# Design review: a nanobody against an Actinomycetes acyl carrier protein

The target is an acyl carrier protein from Actinomycetes.

Target sequence: MSTIRELQEHITETYLPDVDPSELDRELDLLDSGVVDSLGVLRLIAWIDKRYGLALGNADVTLDDFRTISAISDLIDRERRPVARPM

Starting nanobody, numbered sequentially along the chain: QVQLVESGGGSVQAGGSLRLSCAASGNGIRVILAGWFRQAPGKEREGVAALNGDRGTTYYADSVKGRFTVSLDNAKNTVYLQMNSLKPEDTALYYCAALLGIRNLFTGEVRTKVYWGQGTQVTVSA

Folding the sequences together gives this model.
């Protein structure tokens, strides 16, 4: 399952239970729309850390990293050990 | 090193009040977001309350609205949770989480990081 699809499923299950995950626009502004408030951002950070095995406490993140599903996916890709191979 | 330290938990009878504190220890700290979570034995963790440190806006779970108040003392980098009209169902381990901006005072570089506290127990007896 792709990261975008997993995010669509989680966000609809948690914040938009009446919306089909496939219909959730990956560019929807989750913060300005009110879908994810400040409590929701902290909750989402915890879920991402657990789900993807990230150490977000070591990462430089901003509120804009959580503004859209696409931005969250980019954050996950950025923090998933972006340098994985020796030369 | 920066860490979050909770305090203020304890035992209280139903209808009572407690005030939890979450202090961010360290230099060069700005609280961007802060919140409180709780977990009762055998249950999933749930969010309780949060605030935006820059705007001062607050958010609450429906189960605690009108009874709990979250606040921030920027001078002490301490987040509080005032819990009034406590019920046995509020019994849980309470812990804070925060998105903190950390400025290196020698280089001026700012990093923003997520921190979790270790938790403080709240027990409400009938």
């Amino acid at each position: 399952m792709s990261t975008i699809r997993e995010l669509q499923e989680h966000i609809t299950e948690t914040y938009l239970p009446d919306v089909d995950p496939s219909e959730l626009d990956r560019e929807l502004d989750l913060l300005d729309s009110g879908v994810v408030d400040s409590l929701g951002v902290l909750r989402l950070i915890a879920w991402i850390d657990k789900r993807y095995g990230l150490a977000l406490g070591n990462a430089d993140v901003t509120l804009d990293d959580f503004r859209t599903i696409s931005a969250i996916s980019d954050l996950i890709d950025r923090e998933r050990r972006p340098v994985a191979r020796p030369m | 090193q920066v860490q979050l330290v909770e305090s203020g938990g304890g035992s209280v009878q139903a209808g009572g009040s407690l005030r939890l504190s979450c202090a961010a220890s360290g230099n060069g700290i700005r609280v961007i977001l802060a919140g409180w979570f709780r977990q009762a034995p055998g249950k999933e963790r749930e969010g309780v309350a949060a605030l935006n440190g820059d705007r001062g806006t607050t958010y609450y779970a429906d189960s605690v609205k009108g009874r709990f108040t979250v606040s921030l003392d920027n001078a002490k980098n301490t987040v509080y949770l005032q819990m009034n009209s406590l019920k046995p169902e509020d019994t849980a381990l309470y812990y804070c989480a925060a998105l903190l901006g950390i400025r290196n005072l020698f280089t001026g570089e700012v990093r923003t990081k997520v921190y979790w506290g270790q938790g403080t127990q709240v027990t409400v007896s009938a």

All structures and outcomes here come from a predictive model, and real binding may differ.

## CDR1 and CDR2 at the target helix

The first mutant, A34R in CDR1, has lower predicted affinity than the starting design. The nanobody's Ala34 only grazes the target's Leu42, and with arginine the model finds no reliable pose. A long, charged side chain probably fits poorly beside this hydrophobic helix residue.

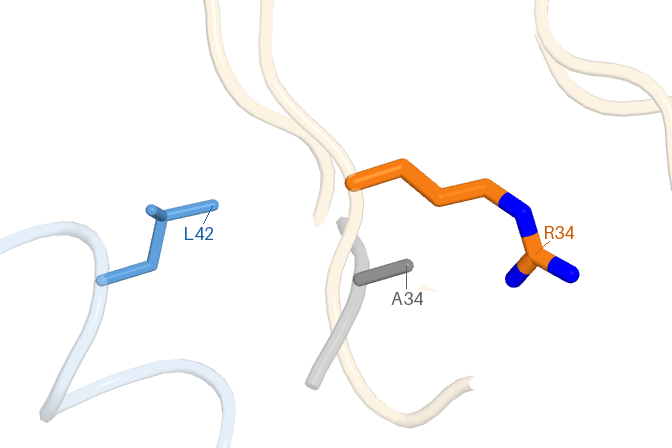
A34R beside the target's Leu42, with the old side chain gray, the new one orange and target residues blue, as in all close-ups. Dashes in these pictures mark polar contacts in a single prediction; some don't hold up in repeat predictions, and the text doesn't count them.

Y59L, in CDR2, is expected to reduce affinity. Tyr59 rests against the target's Asp37 and Ser38, whereas the leucine mutant cannot be placed with confidence. Both target residues are polar, so a purely hydrocarbon side chain may be a poor partner.

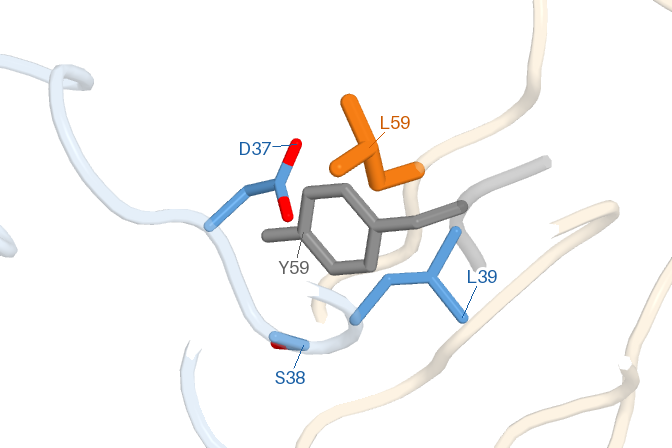
Y59L with the target's Asp37, Ser38 and Leu39.

## CDR3 along the target loop

V110Y leaves predicted affinity about the same, and Val110 stays. Neither valine nor tyrosine makes a lasting contact from this CDR3 position. Nearby, Lys113 meets the target's Ala59 and Val114 meets its Val61, while the backbone of Thr112 loses a hydrogen bond to its Asp60, with no evident net effect.

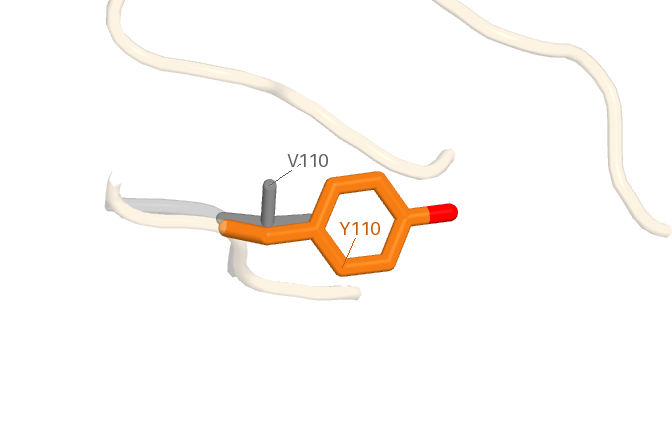
V110Y, with the old binder overlaid on the new pose and no target residue near enough to draw.

The T112S mutant is predicted to bind more tightly and becomes the current lead. Thr112 hydrogen-bonds to the target's Asp60 and Val61; serine retains only the backbone-to-backbone bond with Val61. However, Lys113 now lies against Asp60, and Val114 against Val61. Removing threonine's methyl group while keeping its hydroxyl may let this stretch of CDR3 settle along the target loop.

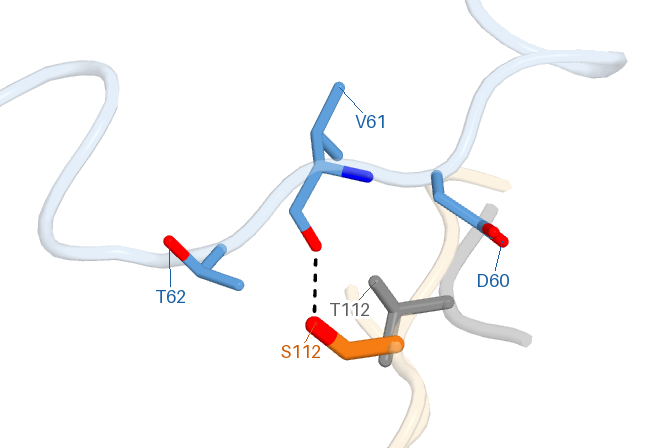
T112S with the target's Asp60, Val61 and Thr62.

Predicted affinity is lower with K113L. Lysine lies against the target's Asp60, but leucine only brushes Asp49, and the pose shifts. The nanobody's Leu33 trades Ser38 for Leu42, Leu99 trades Leu63 for Ile45, and Tyr59 leaves Asp37, although Arg30 gains a hydrogen bond to the Val61 backbone. A hydrophobic residue seems ill suited to this acidic part of the loop.

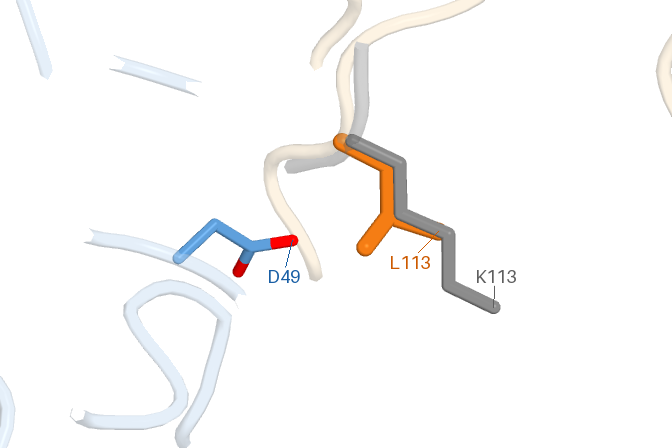
K113L near the target's Asp49, with the old binder overlaid on the new pose.

## The Ser38 and Asp60 sides of the site

A50W, in CDR2, is expected to be a much weaker binder than the current lead. Ala50 sits directly against the target's Ser38 and Leu39, and tryptophan yields no dependable pose. The helix probably approaches too closely to leave room for an indole ring.

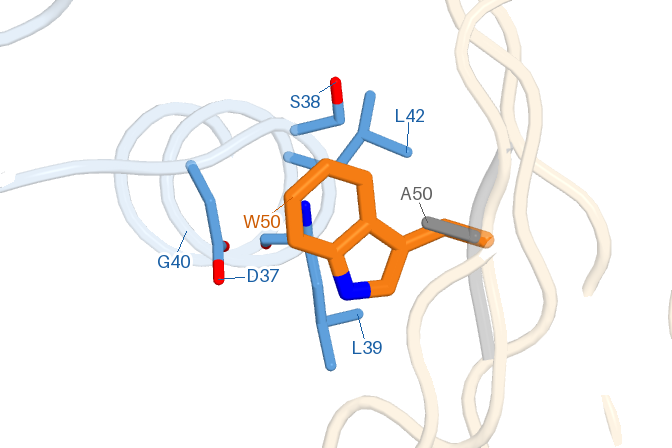
A50W overlaid on the earlier design's pose, with the target's Asp37, Ser38, Leu39, Gly40 and Leu42.

K113M is predicted to bind more weakly. The lysine's contact with the target's Asp60 gives way to an uncertain pose. Methionine is similarly long and flexible, so its result, together with leucine's, suggests that polarity matters here.

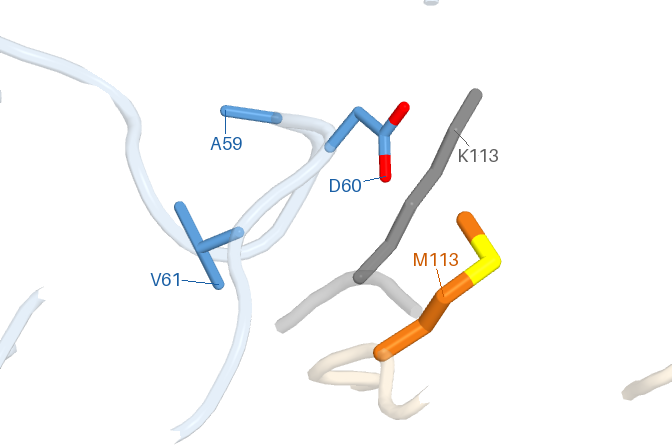
K113M with the target's Ala59, Asp60 and Val61.

Y59L, now made on the lead carrying Ser112, is again expected to reduce affinity. Tyrosine's contacts with the target's Asp37 and Ser38 are once more replaced by an unreliable pose, so the CDR3 mutation has not made leucine acceptable.

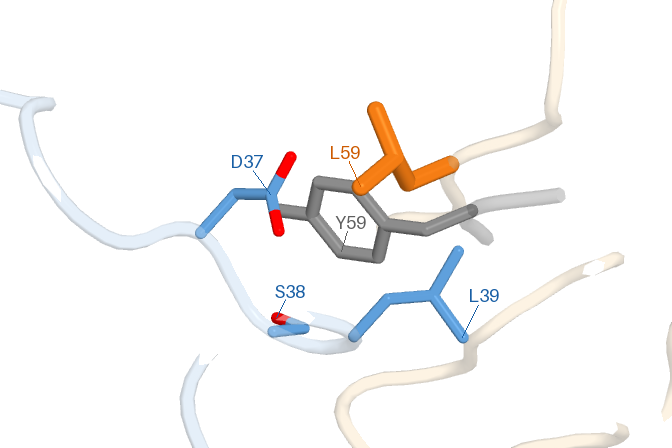
Y59L in the Ser112 background, with the target's Asp37, Ser38 and Leu39.

## CDR3 at Leu63 and the loop backbone

With L99Y, predicted affinity is lower. Leu99 touches the target's Leu63, while tyrosine reaches Ile45, Val61 and Phe66 in a shifted pose. The nanobody loses Arg111's salt bridge to Asp60, Ser112's backbone bond to Val61 and Lys113's contact with Asp60. Its Arg55 also comes near the target's like-charged Arg67. The ring appears to find hydrophobic surface at the cost of the loop pairing.

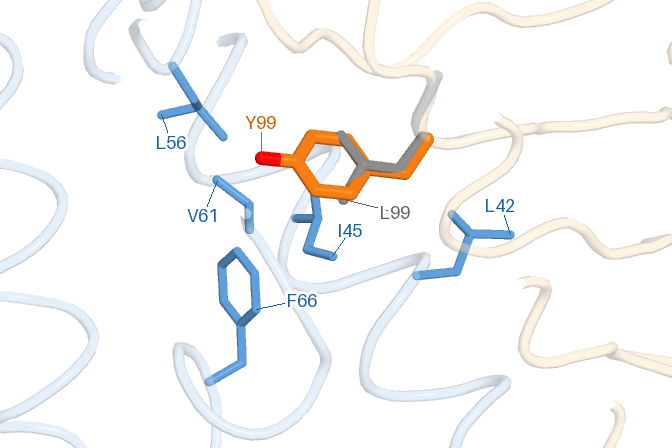
L99Y with the target's Leu42, Ile45, Leu56, Val61 and Phe66, the old binder overlaid on the new pose.

L99S is expected to reduce affinity sharply. In place of leucine's contact with the target's Leu63, there is no pose the model trusts. Serine is probably too small and polar to cover this hydrophobic spot.

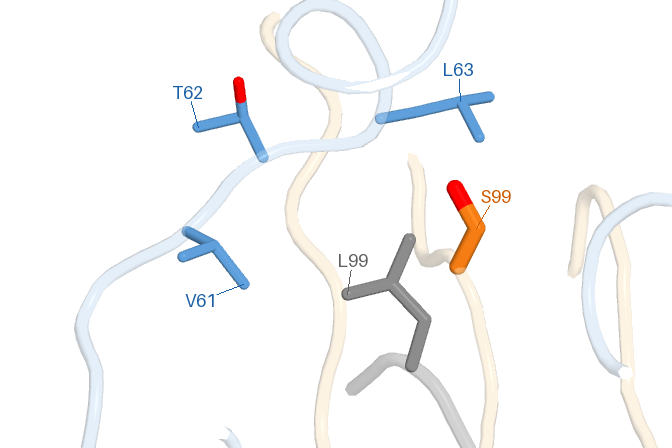
L99S with the target's Val61, Thr62 and Leu63.

The S112A mutant is predicted to bind far more weakly. Ser112 pairs with the target's Val61 through its backbone, which alanine could also do in principle, yet the complex is no longer modelled with confidence. The only difference is the hydroxyl, which suggests that it helps hold this segment in place.

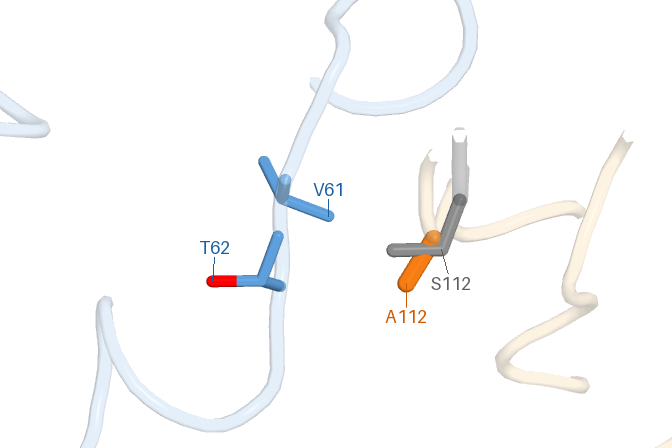
S112A overlaid on the earlier design's pose, with the target's Val61 and Thr62.

K113S is expected to enhance affinity, and this mutant takes over as the current lead. Where lysine leaned on the target's Asp60, serine hydrogen-bonds to the backbone of Gly57 and Ala59, though Val114 loses touch with Val61. A positive charge is evidently dispensable in the model. A short polar side chain can engage the exposed loop backbone, which neither leucine's nor methionine's can do in the same way.

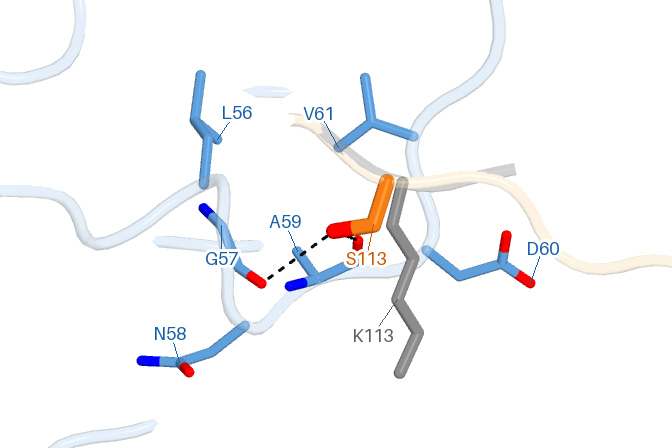
K113S with the target loop from Leu56 to Val61.

## The Asp37 edge and the CDR3 contact surface

Predicted affinity is higher with Y59Q, which joins Ser112 and Ser113 in the current lead. Glutamine keeps tyrosine's contact with the target's Asp37 and now hydrogen-bonds to the Ser38 backbone. In the nanobody framework, Phe37 gains a contact with the target's Ala46, and the Gly47 backbone bonds to its Arg43. Backbone groups at the start of a helix often lack partners, which may explain why an amide suits this position and leucine does not.

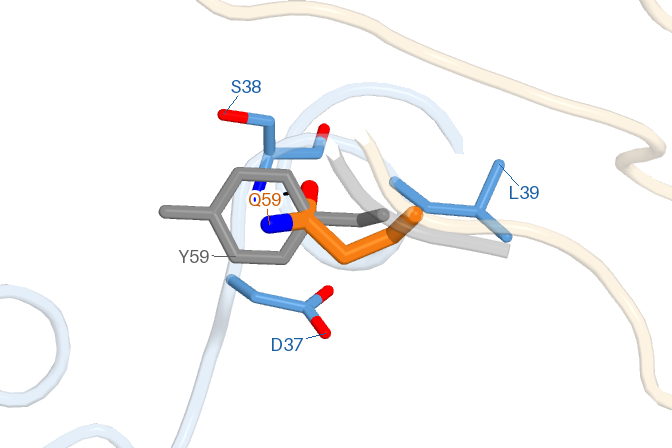
Y59Q with the target's Asp37, Ser38 and Leu39.

On this lead, L99Y is expected to be a much weaker binder. Tyrosine again exchanges the target's Leu63 for Ile45, Val61 and Phe66, and again the pose moves. Gly47 loses its bond to Arg43, and both Arg111 and the Ser112 backbone let go of Asp60. The ring seems to disturb contacts on the helix and the loop alike.

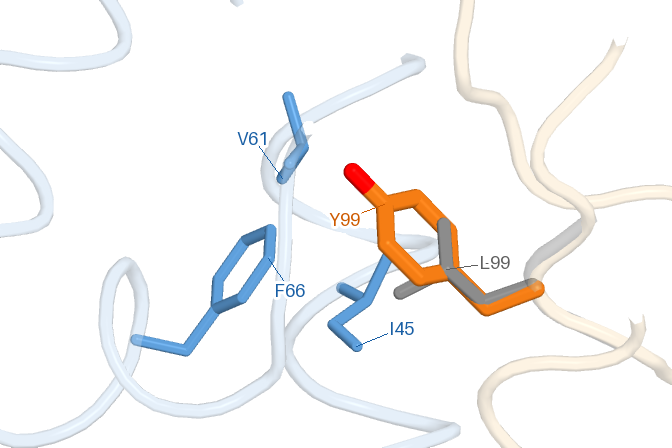
L99Y with the target's Ile45, Val61 and Phe66, the old binder overlaid on the new pose.

S112V lowers predicted affinity greatly. In the current lead, Ser112 bonds to the target's Asp60 through its backbone, and to the Val61 backbone through both backbone and hydroxyl. Valine keeps just the backbone pairing with Val61 and presses against Val61 and Thr62. Elsewhere, Arg111 leaves Asp60, Phe37 leaves Ala46, and Ser113 loses a bond it has been making to the Leu56 backbone. As with alanine, the missing hydroxyl is a likely cause.

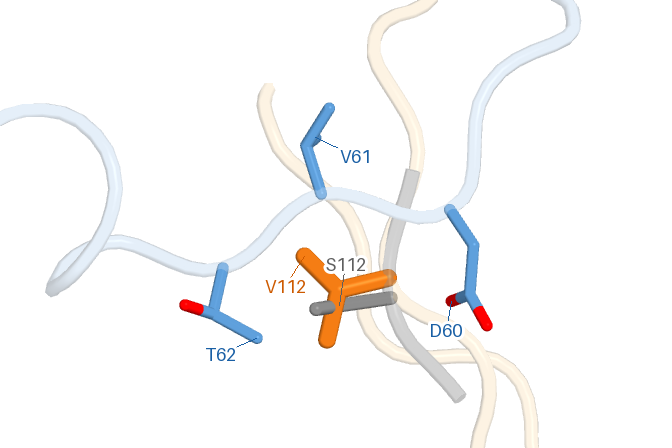
S112V with the target's Asp60, Val61 and Thr62.

## CDR1 and CDR3 side chains

The CDR1 mutant L33I is predicted to bind more tightly and is carried forward as the current lead. Isoleucine touches the same target residues as leucine: Ser38, Val41 and Leu42. The differences lie elsewhere, as Gln59 adds a bond to the Leu39 backbone, Val114 regains Val61, and Ser113 gives up its bond to Leu56. Branching nearer the backbone may seat the helix better, but the contacts at position 33 do not themselves explain the gain.

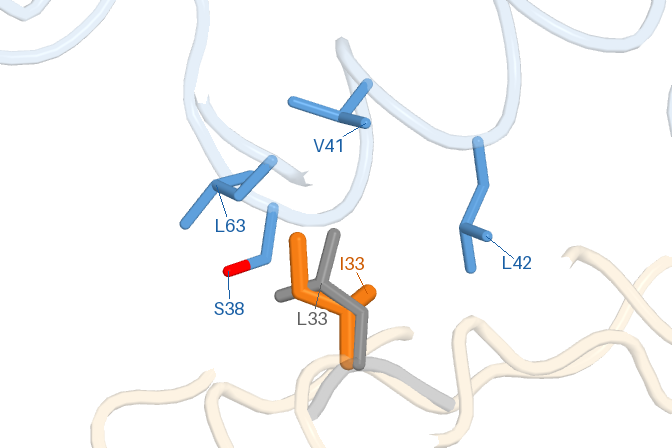
L33I with the target's Ser38, Val41, Leu42 and Leu63.

L105I makes no appreciable difference to predicted affinity and is not kept. Neither side chain contacts the target consistently from this part of CDR3. A salt bridge appears between the nanobody's Glu44 and the target's Lys50, without a clear benefit.

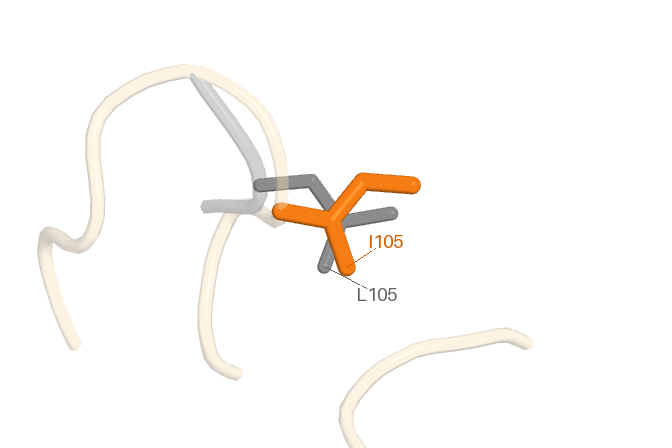
L105I, with no target residue near enough to draw.

F106D is expected to bind about as tightly as the current lead, which stays as it is. Neither phenylalanine nor aspartate engages the target steadily, which probably explains why so drastic a chemical change is tolerated. The same salt bridge from Glu44 to the target's Lys50 appears.

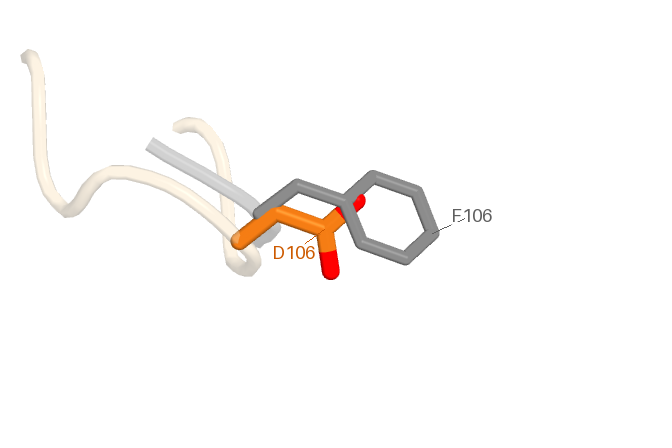
F106D, with no target residue near enough to draw.

L99F is expected to reduce affinity. Phenylalanine keeps leucine's contact with the target's Leu63 and adds Ile45, Val61, Thr62 and Phe66. Meanwhile, Gly47 loses its bond to Arg43, the Ser112 backbone loses Asp60, and Val114 loses Val61. Since phenylalanine and tyrosine both fare worse than leucine, the likely problem is the bulk of the ring, whose extra contacts displace others.

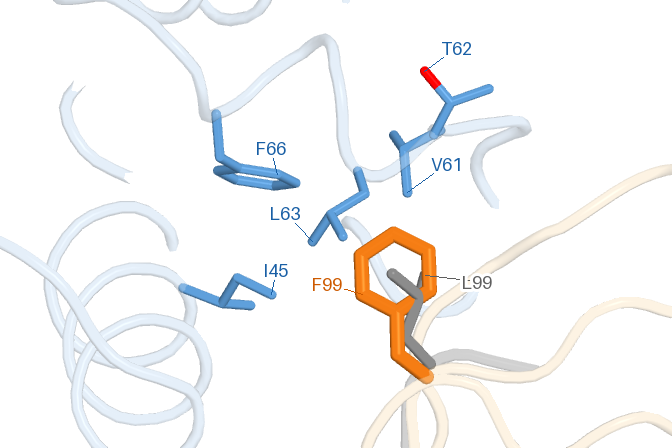
L99F with the target's Ile45, Val61, Thr62, Leu63 and Phe66.

## The interface as a whole

The best design carries L33I, Y59Q, T112S and K113S. Its predicted affinity is far higher than the starting nanobody's, and its interface is modelled with confidence.

Final sequence: QVQLVESGGGSVQAGGSLRLSCAASGNGIRVIIAGWFRQAPGKEREGVAALNGDRGTTQYADSVKGRFTVSLDNAKNTVYLQMNSLKPEDTALYYCAALLGIRNLFTGEVRSSVYWGQGTQVTVSA

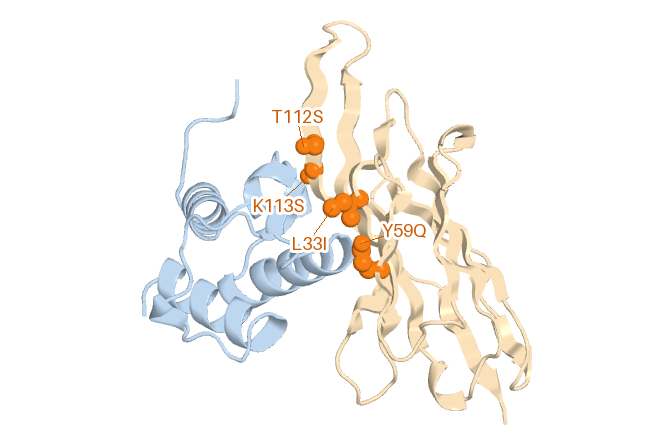
The final complex, with the target pale blue, the binder pale orange and side chains that differ from the start as orange spheres.

Along the target helix from Ser38 to Ala46, the predictions favor close, largely hydrophobic packing. The nanobody's Ile33 covers Ser38, Val41 and Leu42, and its Ala50 fits against Ser38 and Leu39. Phe37 meets Leu42 and Arg43, Val114 meets Ile45 and the loop's Val61, and Trp116 meets Ala46, though these framework and CDR3 contacts are not tested productively or otherwise by mutation. The alanines at 34 and 50 are best left small, judging by arginine and tryptophan. At the start of the helix, position 59 does best with glutamine, which bonds to the backbone of Ser38 and Leu39, while leucine is disfavored.

Along the target loop from Gly57 to Val61, the predictions favor small hydrogen-bonding residues. Position 112 appears to need a hydroxyl, with serine ahead of threonine and far ahead of alanine or valine. Position 113 prefers serine to lysine, and leucine and methionine are worse than either. Beside them, Arg111 forms a salt bridge with the target's Asp60.

The target's Leu63 is covered by Ile32 and Leu99, and position 99 favors a medium-sized aliphatic side chain over serine or an aromatic ring. Mutations at 105, 106 and 110, which make no steady contact, change little. Above all, the predictions argue against adding bulk that gains hydrophobic contacts at the expense of the hydrogen bonds to the target's Arg43, Asp60 and Val61.